Mutations in a minibinder for SAR1A

The target is the GTP-binding protein SAR1A from flowering plants (Mesangiospermae).

Target sequence: MFTNTTCERFYYLVDAVVYLVDAADKERFAESKKELDGLLSDDSLANVPFLVLGNKIDIPIAASEEELRYYLGLSNFTTGKGNVNLSDSNVRPLEVFMCSIVRKMGYGEGFKWMSQYIK

Starting binder sequence: QIKKIEILDGKKVFLEAPNGAKVLIIQRRNFSILLIKNLKKIILAEEDEDDEDILYYFLKFFPRQ

Modelled complex:
Amino acid sequence: MFTNTTCERFYYLVDAVVYLVDAADKERFAESKKELDGLLSDDSLANVPFLVLGNKIDIPIAASEEELRYYLGLSNFTTGKGNVNLSDSNVRPLEVFMCSIVRKMGYGEGFKWMSQYIK
Amino acid sequence: QIKKIEILDGKKVFLEAPNGAKVLIIQRRNFSILLIKNLKKIILAEEDEDDEDILYYFLKFFPRQ
């Protein structure tokens, strides 16, 4: 079977990372933050755009975008949803979008935002 | 039309779209990590048809029960 090496080789060739979080499960945001921090600190992904999707906003108790940003430690870390020129910066594109996969809503806008940073 | 090429280790799913885009999905209880190759091809395919939601097909592996 494949070893750890196959997953590590995949990281080298990645255009984008999408980090999908259950926004209705606030009790587990600390786990989600810990894993996201691990990805953000990975040198193999340092220049790869990150799209964070807060899923399940169709559930009434789901976190708002502002709450998710806060609990994931992203309030002052995101790069802006507009057309941002990062051509000579050391800052990786990263943003938070809320979505509902079962309703097929919200994630398309996130992917469109991220696509401006894909070569 | 998206091909499911291989399920790795039961917690990882590898998907390939017909136009060559590739996604490795790492699944956990409350989050999923999608590592995407050739994302530009996914974006171009989405523009071609409104009825086909390739992004949904990649995202539907998000665990919910």
């Amino acid at each position: 079977m494949f070893t750890n090496t196959t997953c590590e080789r995949f990281y080298y060739l990645v255009d984008a990372v999408v980090y999908l979080v259950d926004a209705a499960d606030k009790e587990r945001f600390a786990e989600s933050k810990k894993e996201l921090d691990g990805l953000l600190s990975d040198d193999s992904l340092a220049n790869v755009p990150f799209l964070v999707l807060g899923n399940k906003i169709d559930i009434p108790i789901a976190a708002s975008e502002e709450e998710l940003r806060y609990y994931l430690g992203l309030s002052n870390f995101t790069t802006g949803k507009g057309n941002v020129n990062l051509s000579d910066s050391n800052v990786r594109p990263l943003e938070v979008f809320m979505c509902s996969i079962v309703r097929k809503m919200g994630y398309g806008e996130g992917f469109k935002w991220m696509s401006q940073y894909i070569k | 039309q998206i091909k499911k090429i291989e399920i790795l280790d039961g917690k990882k799913v590898f998907l390939e779209a017909p136009n060559g885009a590739k996604v490795l999905i790492i699944q956990r209880r409350n989050f999923s990590i999608l590592l995407i190759k050739n994302l530009k091809k996914i974006i171009l395919a989405e523009e071609d048809e409104d009825d086909e939601d390739i992004l949904y097909y990649f995202l539907k592996f998000f665990p919910r029960q």

Every structure and outcome here is a computer prediction, and none has been tested by experiment.

The first candidate makes the mutation Pro63→Gly in a binder loop, where the proline only grazes the target's Lys56. Does this push the predicted affinity up or down? Down, so the starting design stays. The glycine brushes the target's Ile101 and Val102, and the binder's neighboring Phe62 loses its contact with Lys56. Proline restrains a backbone and glycine frees it, so the loop may have become too loose.

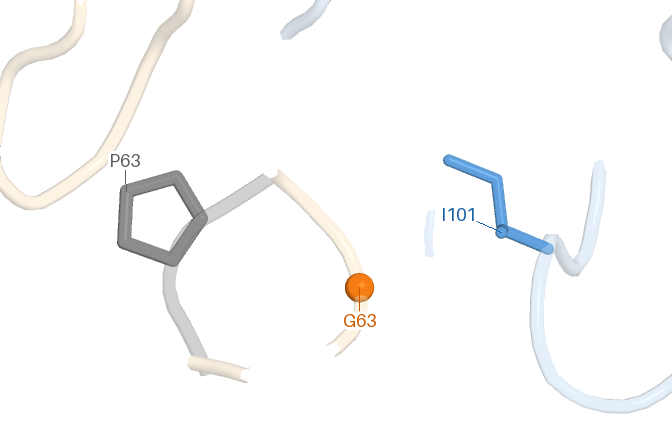
Pro63→Gly near the target's Ile101, with the old binder laid onto the new pose; in the close-ups the old side chain is gray, the new one orange and the target's residues blue. These views use one predicted model apiece and draw its polar contacts as dashes; the text follows the consensus of the predictions, so the two can differ.

The binder's Asn38, in a loop, hydrogen-bonds through its backbone to the target's Asp15, while Ile42, in the first helix, makes no lasting contact. True or false: Asn38→Ser with Ile42→Phe would boost the predicted affinity. True, and both mutations enter the best design so far. Ser38 keeps the backbone bond, and Phe42 reaches the target's Phe111 and Met114. A larger ring meeting a hydrophobic helix is a plausible reason, though neither mutation is tested alone.

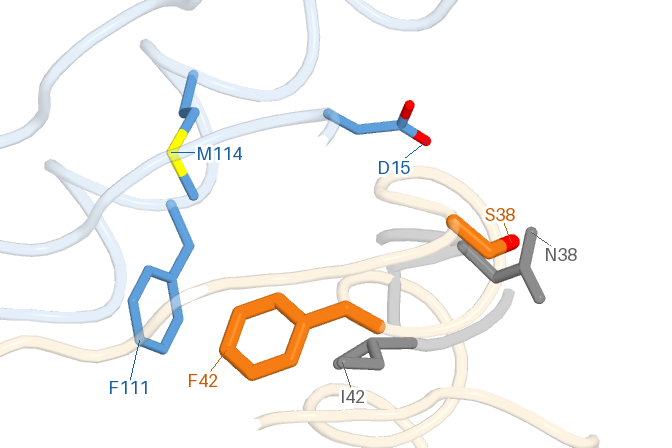
Asn38→Ser and Ile42→Phe with the target's Asp15, Phe111 and Met114.

In the binder's fourth strand, Ser32 pairs backbone to backbone with the target's Leu20 and also rests against it. Would Ser32→Ala be expected to bind better or worse than the best design so far? Worse. Alanine keeps the backbone bond but loses the packing, and farther off the binder's Ser38 lets go of the target's Asp15. The serine hydroxyl may help seat the strand, though it has no evident bonding partner on the target.

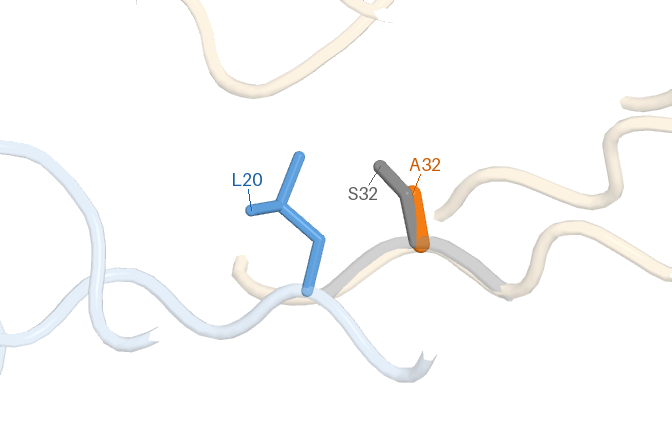
Ser32→Ala beside the target's Leu20.

Just before that strand, the binder's Asn30 shares a backbone bond with the target's Asp22, lies against its Arg28, and hydrogen-bonds to the Arg28 backbone and to the target's Ser32. Which way would you expect Asn30→Tyr to move the computed affinity? Sharply down. The prediction no longer places the binder with confidence, so there are no new contacts to read. A bulky ring probably cannot reproduce the close polar bonds of a compact amide.

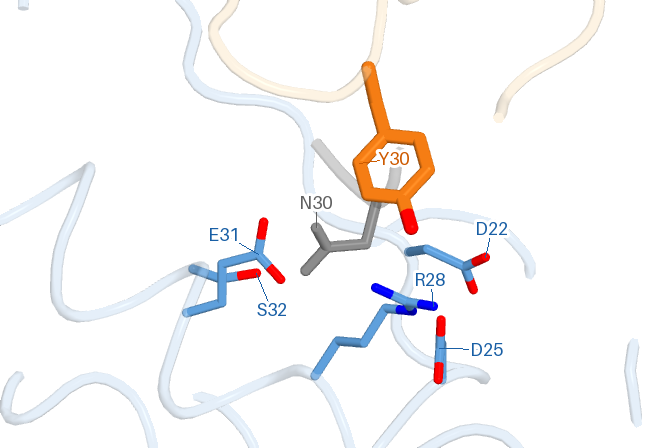
Asn30→Tyr laid onto the earlier design's pose, among the target's Asp22, Asp25, Arg28, Glu31 and Ser32.

The binder's Ile33, also in the fourth strand, sits against the target's Tyr19 and Leu39. Is it true that Ile33→Leu would strengthen predicted binding? False; it falls steeply, and no reliable binding position emerges. The two side chains are equally large, but isoleucine branches next to the backbone, which favors a strand. Shape seems to matter here as well as hydrophobicity.

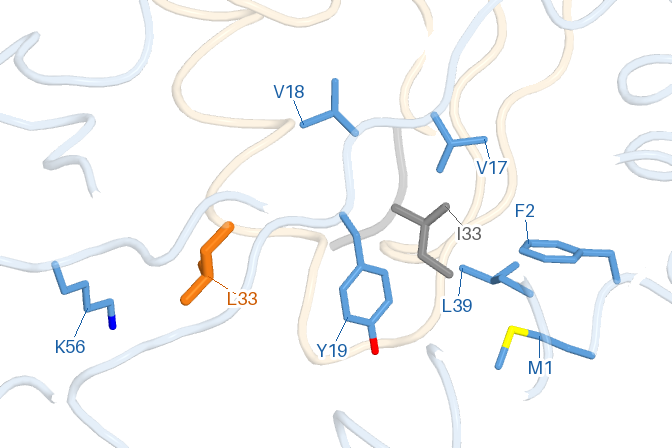
Ile33→Leu laid onto the earlier design's pose, with target residues including Val17, Tyr19 and Leu39.

On the binder's second strand, Phe14 leans on the target's Phe10. Would the Phe14→Tyr variant bind better or worse in the prediction? Worse than the best design so far. The tyrosine makes no consistent contact with the target, and the binder's first helix loses some of its hold on the target's Phe111 and Met114. The added hydroxyl may be unwelcome on this oily patch.

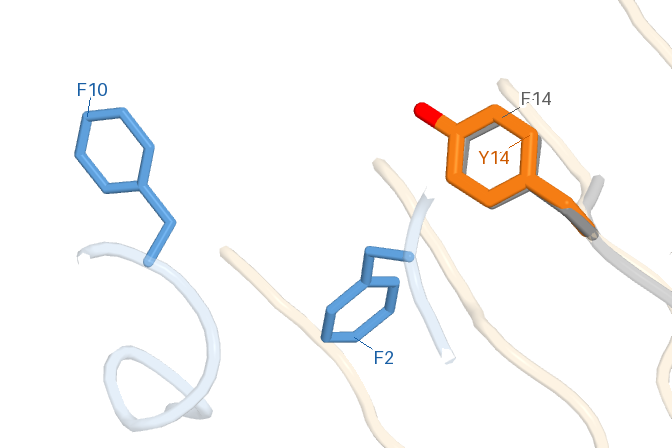
Phe14→Tyr near the target's Phe2 and Phe10.

At the start of the binder's first helix, Leu39 bonds through its backbone to the target's Asp15 and touches Ala16, Met114 and Ile118. What is your guess for Leu39→Phe: does the modelled affinity go up or down? Up, and this candidate becomes the best design so far. Phe39 keeps all those contacts and adds the target's Phe111 and Ser115, while the binder's Phe42 gives up Met114 and its Ile43 gives up Ser115. The ring probably fills the hydrophobic space between the target's strand and helix more completely.

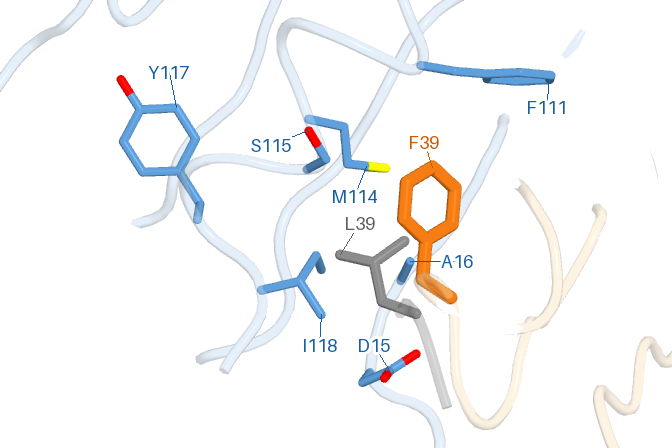
Leu39→Phe with target residues including Asp15, Ala16, Phe111, Met114, Ser115 and Ile118.

The binder's Phe14 still rests on the target's Phe10, and its terminal Gln65 now touches the target's Ile101. True or false: Phe14→Tyr together with Gln65→Arg would raise the computed affinity. False; it drops a long way. Tyr14 stays on Phe10 this time, but Arg65 finds no stable partner. Tyrosine alone was already unfavorable in an earlier design, so the arginine cannot take all the blame, although a charge may be a poor neighbor for Ile101.

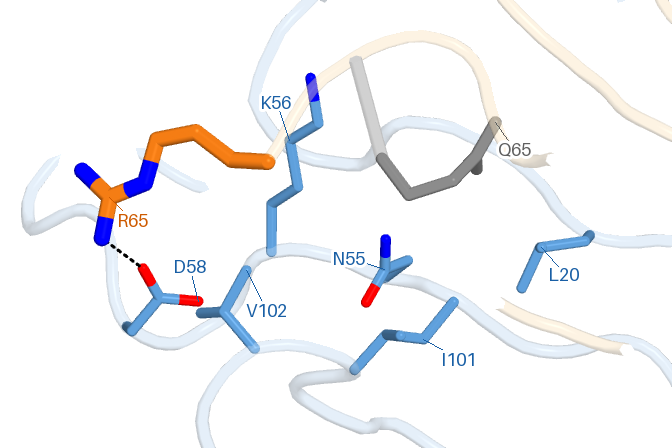
Gln65→Arg with target residues including Lys56, Asp58, Ile101 and Val102.

Another candidate makes only Phe14→Gly, at that same binder position against the target's Phe10. Is it predicted to bind better or worse than the best design so far? Far worse. With no side chain, the position loses its contact with Phe10. Glycine also forms strands poorly, so the cost may include a less stable binder sheet.

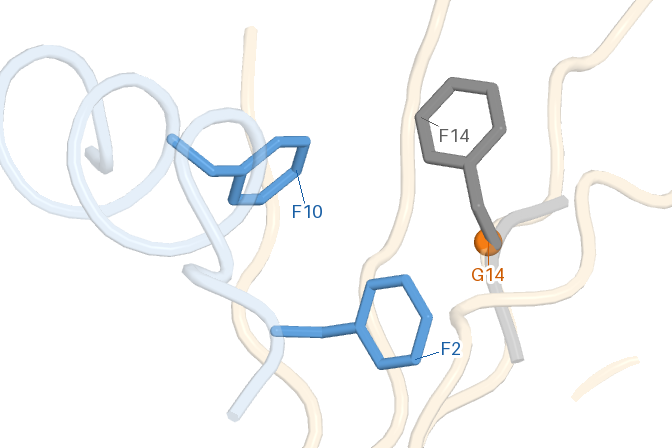
Phe14→Gly near the target's Phe2 and Phe10.

The binder's Leu24, in the third strand, also meets the target's Phe10, and Leu59, in the second helix, meets the target's Ile101. I'd welcome your view on whether Leu24→Gln with Leu59→Phe sends the predicted affinity up or down. Down, by a wide margin. Both new residues keep their partners, but the binder's Lys22 leaves Phe10 and its Gln65 leaves Ile101. A polar amide may suit Phe10 poorly, or the ring may crowd the helix; this pair cannot tell us which.

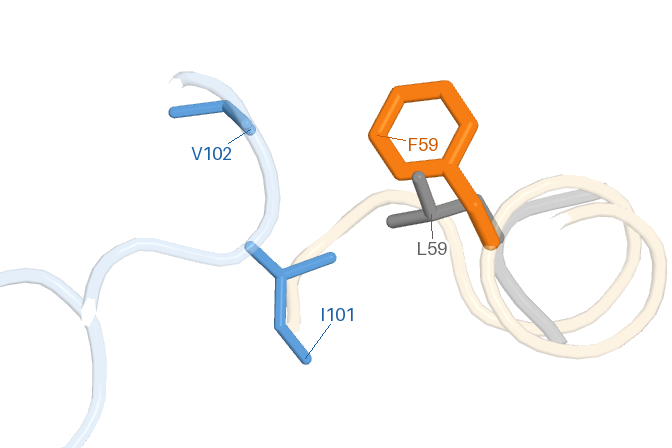
Leu59→Phe beside the target's Ile101 and Val102.

Ser32→Ala comes up again, now in the binder carrying Phe39, where the serine still pairs with and touches the target's Leu20. True or false: here the mutation would improve predicted binding. False; it weakens. Alanine keeps both the backbone bond and the packing, while the binder's distant Gln65 loses the target's Ile101. Lost packing against Leu20 therefore cannot account for both alanine results, and the contacts leave the preference for serine unexplained.

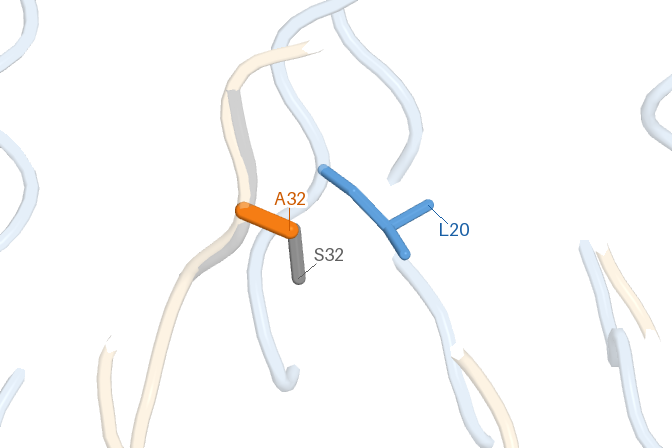
Ser32→Ala with the target's Leu20.

The binder's Leu34 pairs its backbone with the target's Val18, and its Phe14 lies on the target's Phe10. Would a variant with Phe14→Leu and Leu34→Val be computed to bind better or worse? Much worse than the best design so far. Leu14 still reaches Phe10, and Val34 keeps the backbone bond and even gains packing against Val18, so the local contacts offer little explanation. Both side chains shrink, which may leave gaps in the binder's own packing.

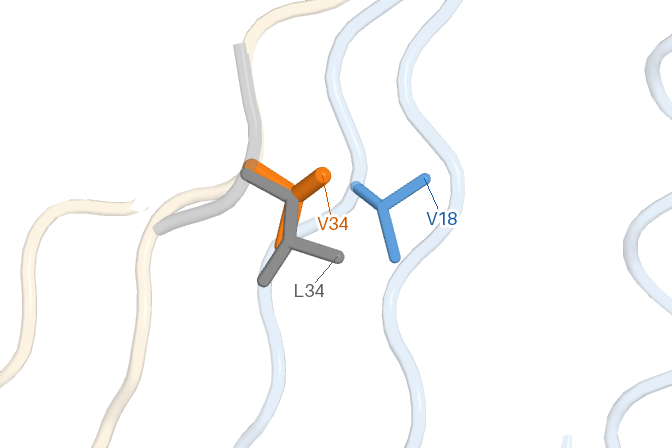
Leu34→Val beside the target's Val18.

Farther along the fourth strand, the binder's Ile36 makes backbone bonds with the target's Asp15 and Ala16 and nestles against Ala16. The binder's Leu55, in the second helix, touches the target's Tyr107. Do Ile36→Leu and Leu55→Phe together move the predicted affinity up or down? Far down, leaving no trustworthy model of the complex. As at position 33, leucine may support the strand less well, but the bulkier ring at 55 could equally be responsible.

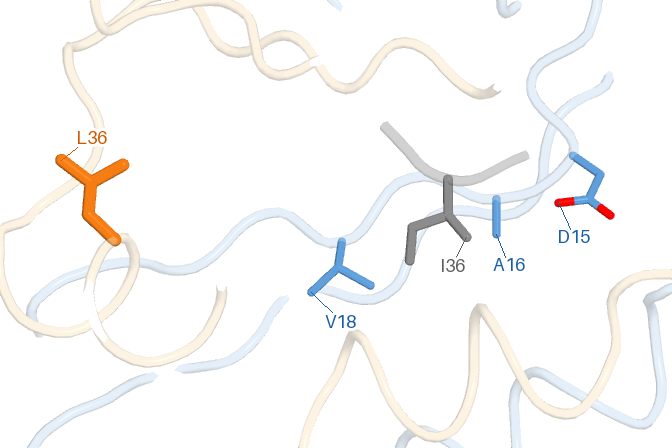
Ile36→Leu laid onto the earlier design's pose, with the target's Asp15, Ala16 and Val18.

The binder's Phe31, at the start of the fourth strand, lies across the target's Tyr19, Val21 and Glu35, and its Phe42 touches the target's Phe111. True or false: Phe31→Arg with Phe42→Leu would boost the modelled affinity. False; the loss is large. Arg31 forms a salt bridge with Glu35 and reaches the target's Glu31 and Ser32, but it abandons Tyr19, and Leu42 only skims Phe111. An exposed salt bridge apparently does not repay the lost aromatic packing, though the two mutations' shares are unknown.

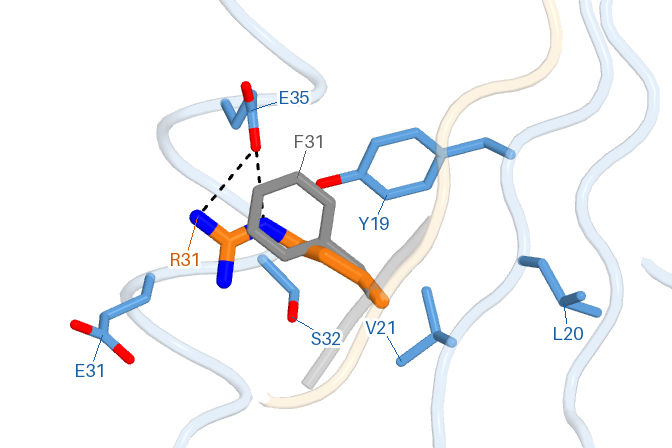
Phe31→Arg among the target's Tyr19, Leu20, Val21, Glu31, Ser32 and Glu35.

In the same binder strand, Leu35 nests among the target's Phe10, Tyr11 and Val17. Would Leu35→Thr be expected to bind better or worse than the best design so far? Far worse, and the prediction cannot settle on where the binder sits. Threonine suits strands, but it is shorter and polar, so it probably leaves this hydrophobic pocket underfilled.

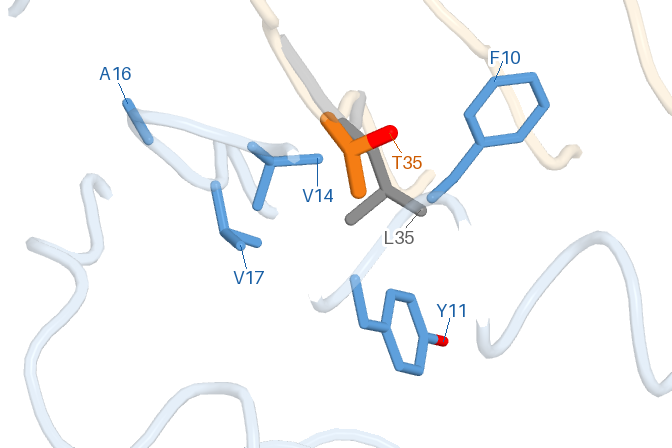
Leu35→Thr with the target's Phe10, Tyr11, Val14, Ala16 and Val17.

Recall that the binder's Asn30 bonds to the target's Asp22, Arg28 and Ser32, while its Phe31 covers the target's Tyr19, Val21 and Glu35. Would you say Asn30→Asp with Phe31→Tyr takes the computed affinity up or down? Down, and heavily. Tyr31 keeps its packing and adds a hydrogen bond to Glu35. Asp30 keeps the bonds to Asp22 and Ser32, but loses the one to the Arg28 backbone and brings its negative charge near the target's Glu31. That repulsion and the missing amide donor may explain the drop, though the tyrosine could contribute too.

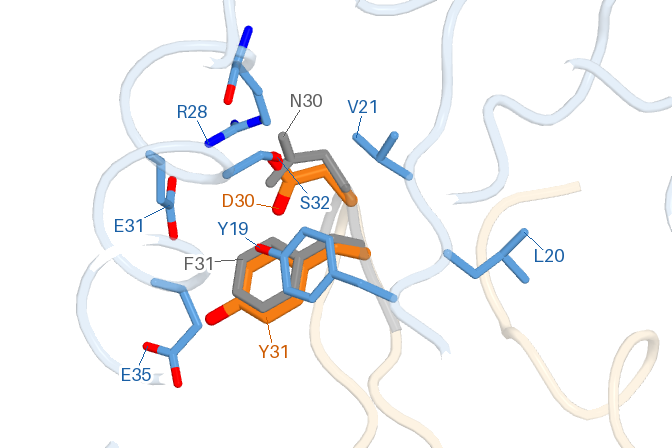
Asn30→Asp and Phe31→Tyr with target residues including Tyr19, Val21, Arg28, Glu31, Ser32 and Glu35.

The binder's Lys22, in the third strand, lies against the target's Phe10, and its Asn30 holds the polar bonds just described. True or false: Lys22→Glu with Asn30→Gly would increase the predicted affinity. False; it decreases. Glu22 still touches Phe10, while Gly30 keeps only the backbone bond to the target's Asp22. Losing the links to the target's Arg28 and Ser32 is a likely cost, but the charge reversal at 22 is not tested separately.

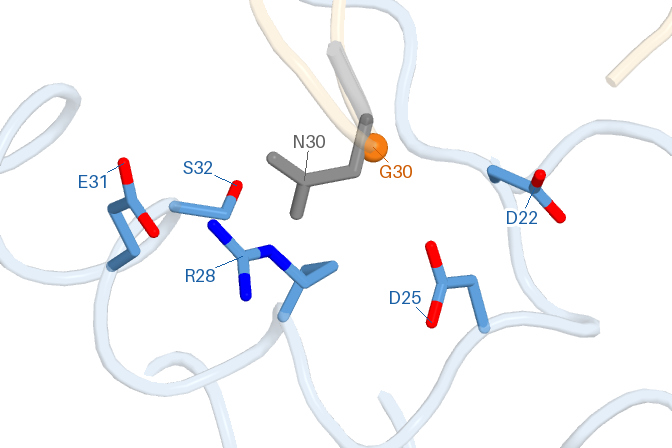
Asn30→Gly among the target's Asp22, Asp25, Arg28, Glu31 and Ser32.

The best design overall carries Asn38→Ser, Ile42→Phe and Leu39→Phe, and it is predicted to bind far better than the starting design, with a confidently modelled interface.

Final binder sequence: QIKKIEILDGKKVFLEAPNGAKVLIIQRRNFSILLIKSFKKFILAEEDEDDEDILYYFLKFFPRQ

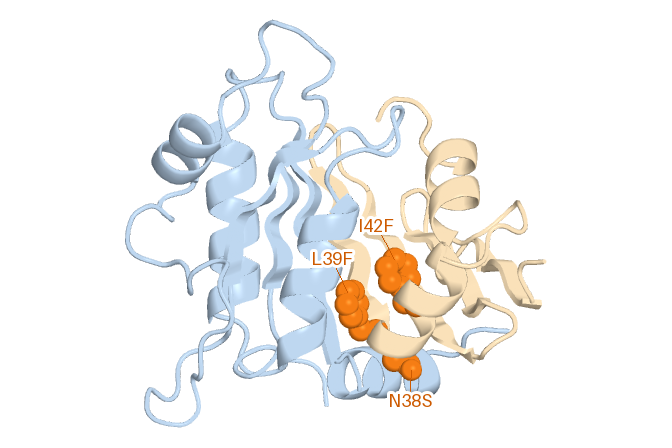
The whole final complex, with the target pale blue, the binder pale orange and the side chains that differ from the start as orange spheres.

So what does this target want? The predictions favor a binder whose residues 30 to 36 pair backbone to backbone with the target's stretch from Asp15 to Asp22. Along that run, they favor a compact amide at 30 for the target's Arg28 and Ser32, serine over alanine at 32, isoleucine at 33 against Tyr19, and leucine at 35 in the pocket of Phe10, Tyr11 and Val17. The binder's Phe31, Leu34 and Ile36 also look worth keeping, though each was changed only as part of a pair.

On either side of the strand, the predictions favor aromatic, nonpolar cover: the binder's Phe14 on the target's Phe10, and its Phe39, probably helped by Phe42, on the target's helix around Phe111 and Met114. They argue against polar or smaller side chains on these hydrophobic surfaces, against bulk or negative charge at binder position 30, and against glycine in place of the binder's Pro63. The candidates that gained a salt bridge or hydrogen bond to the target's Glu35 both fared far worse, so such a bond alone is no reason to expect tighter binding.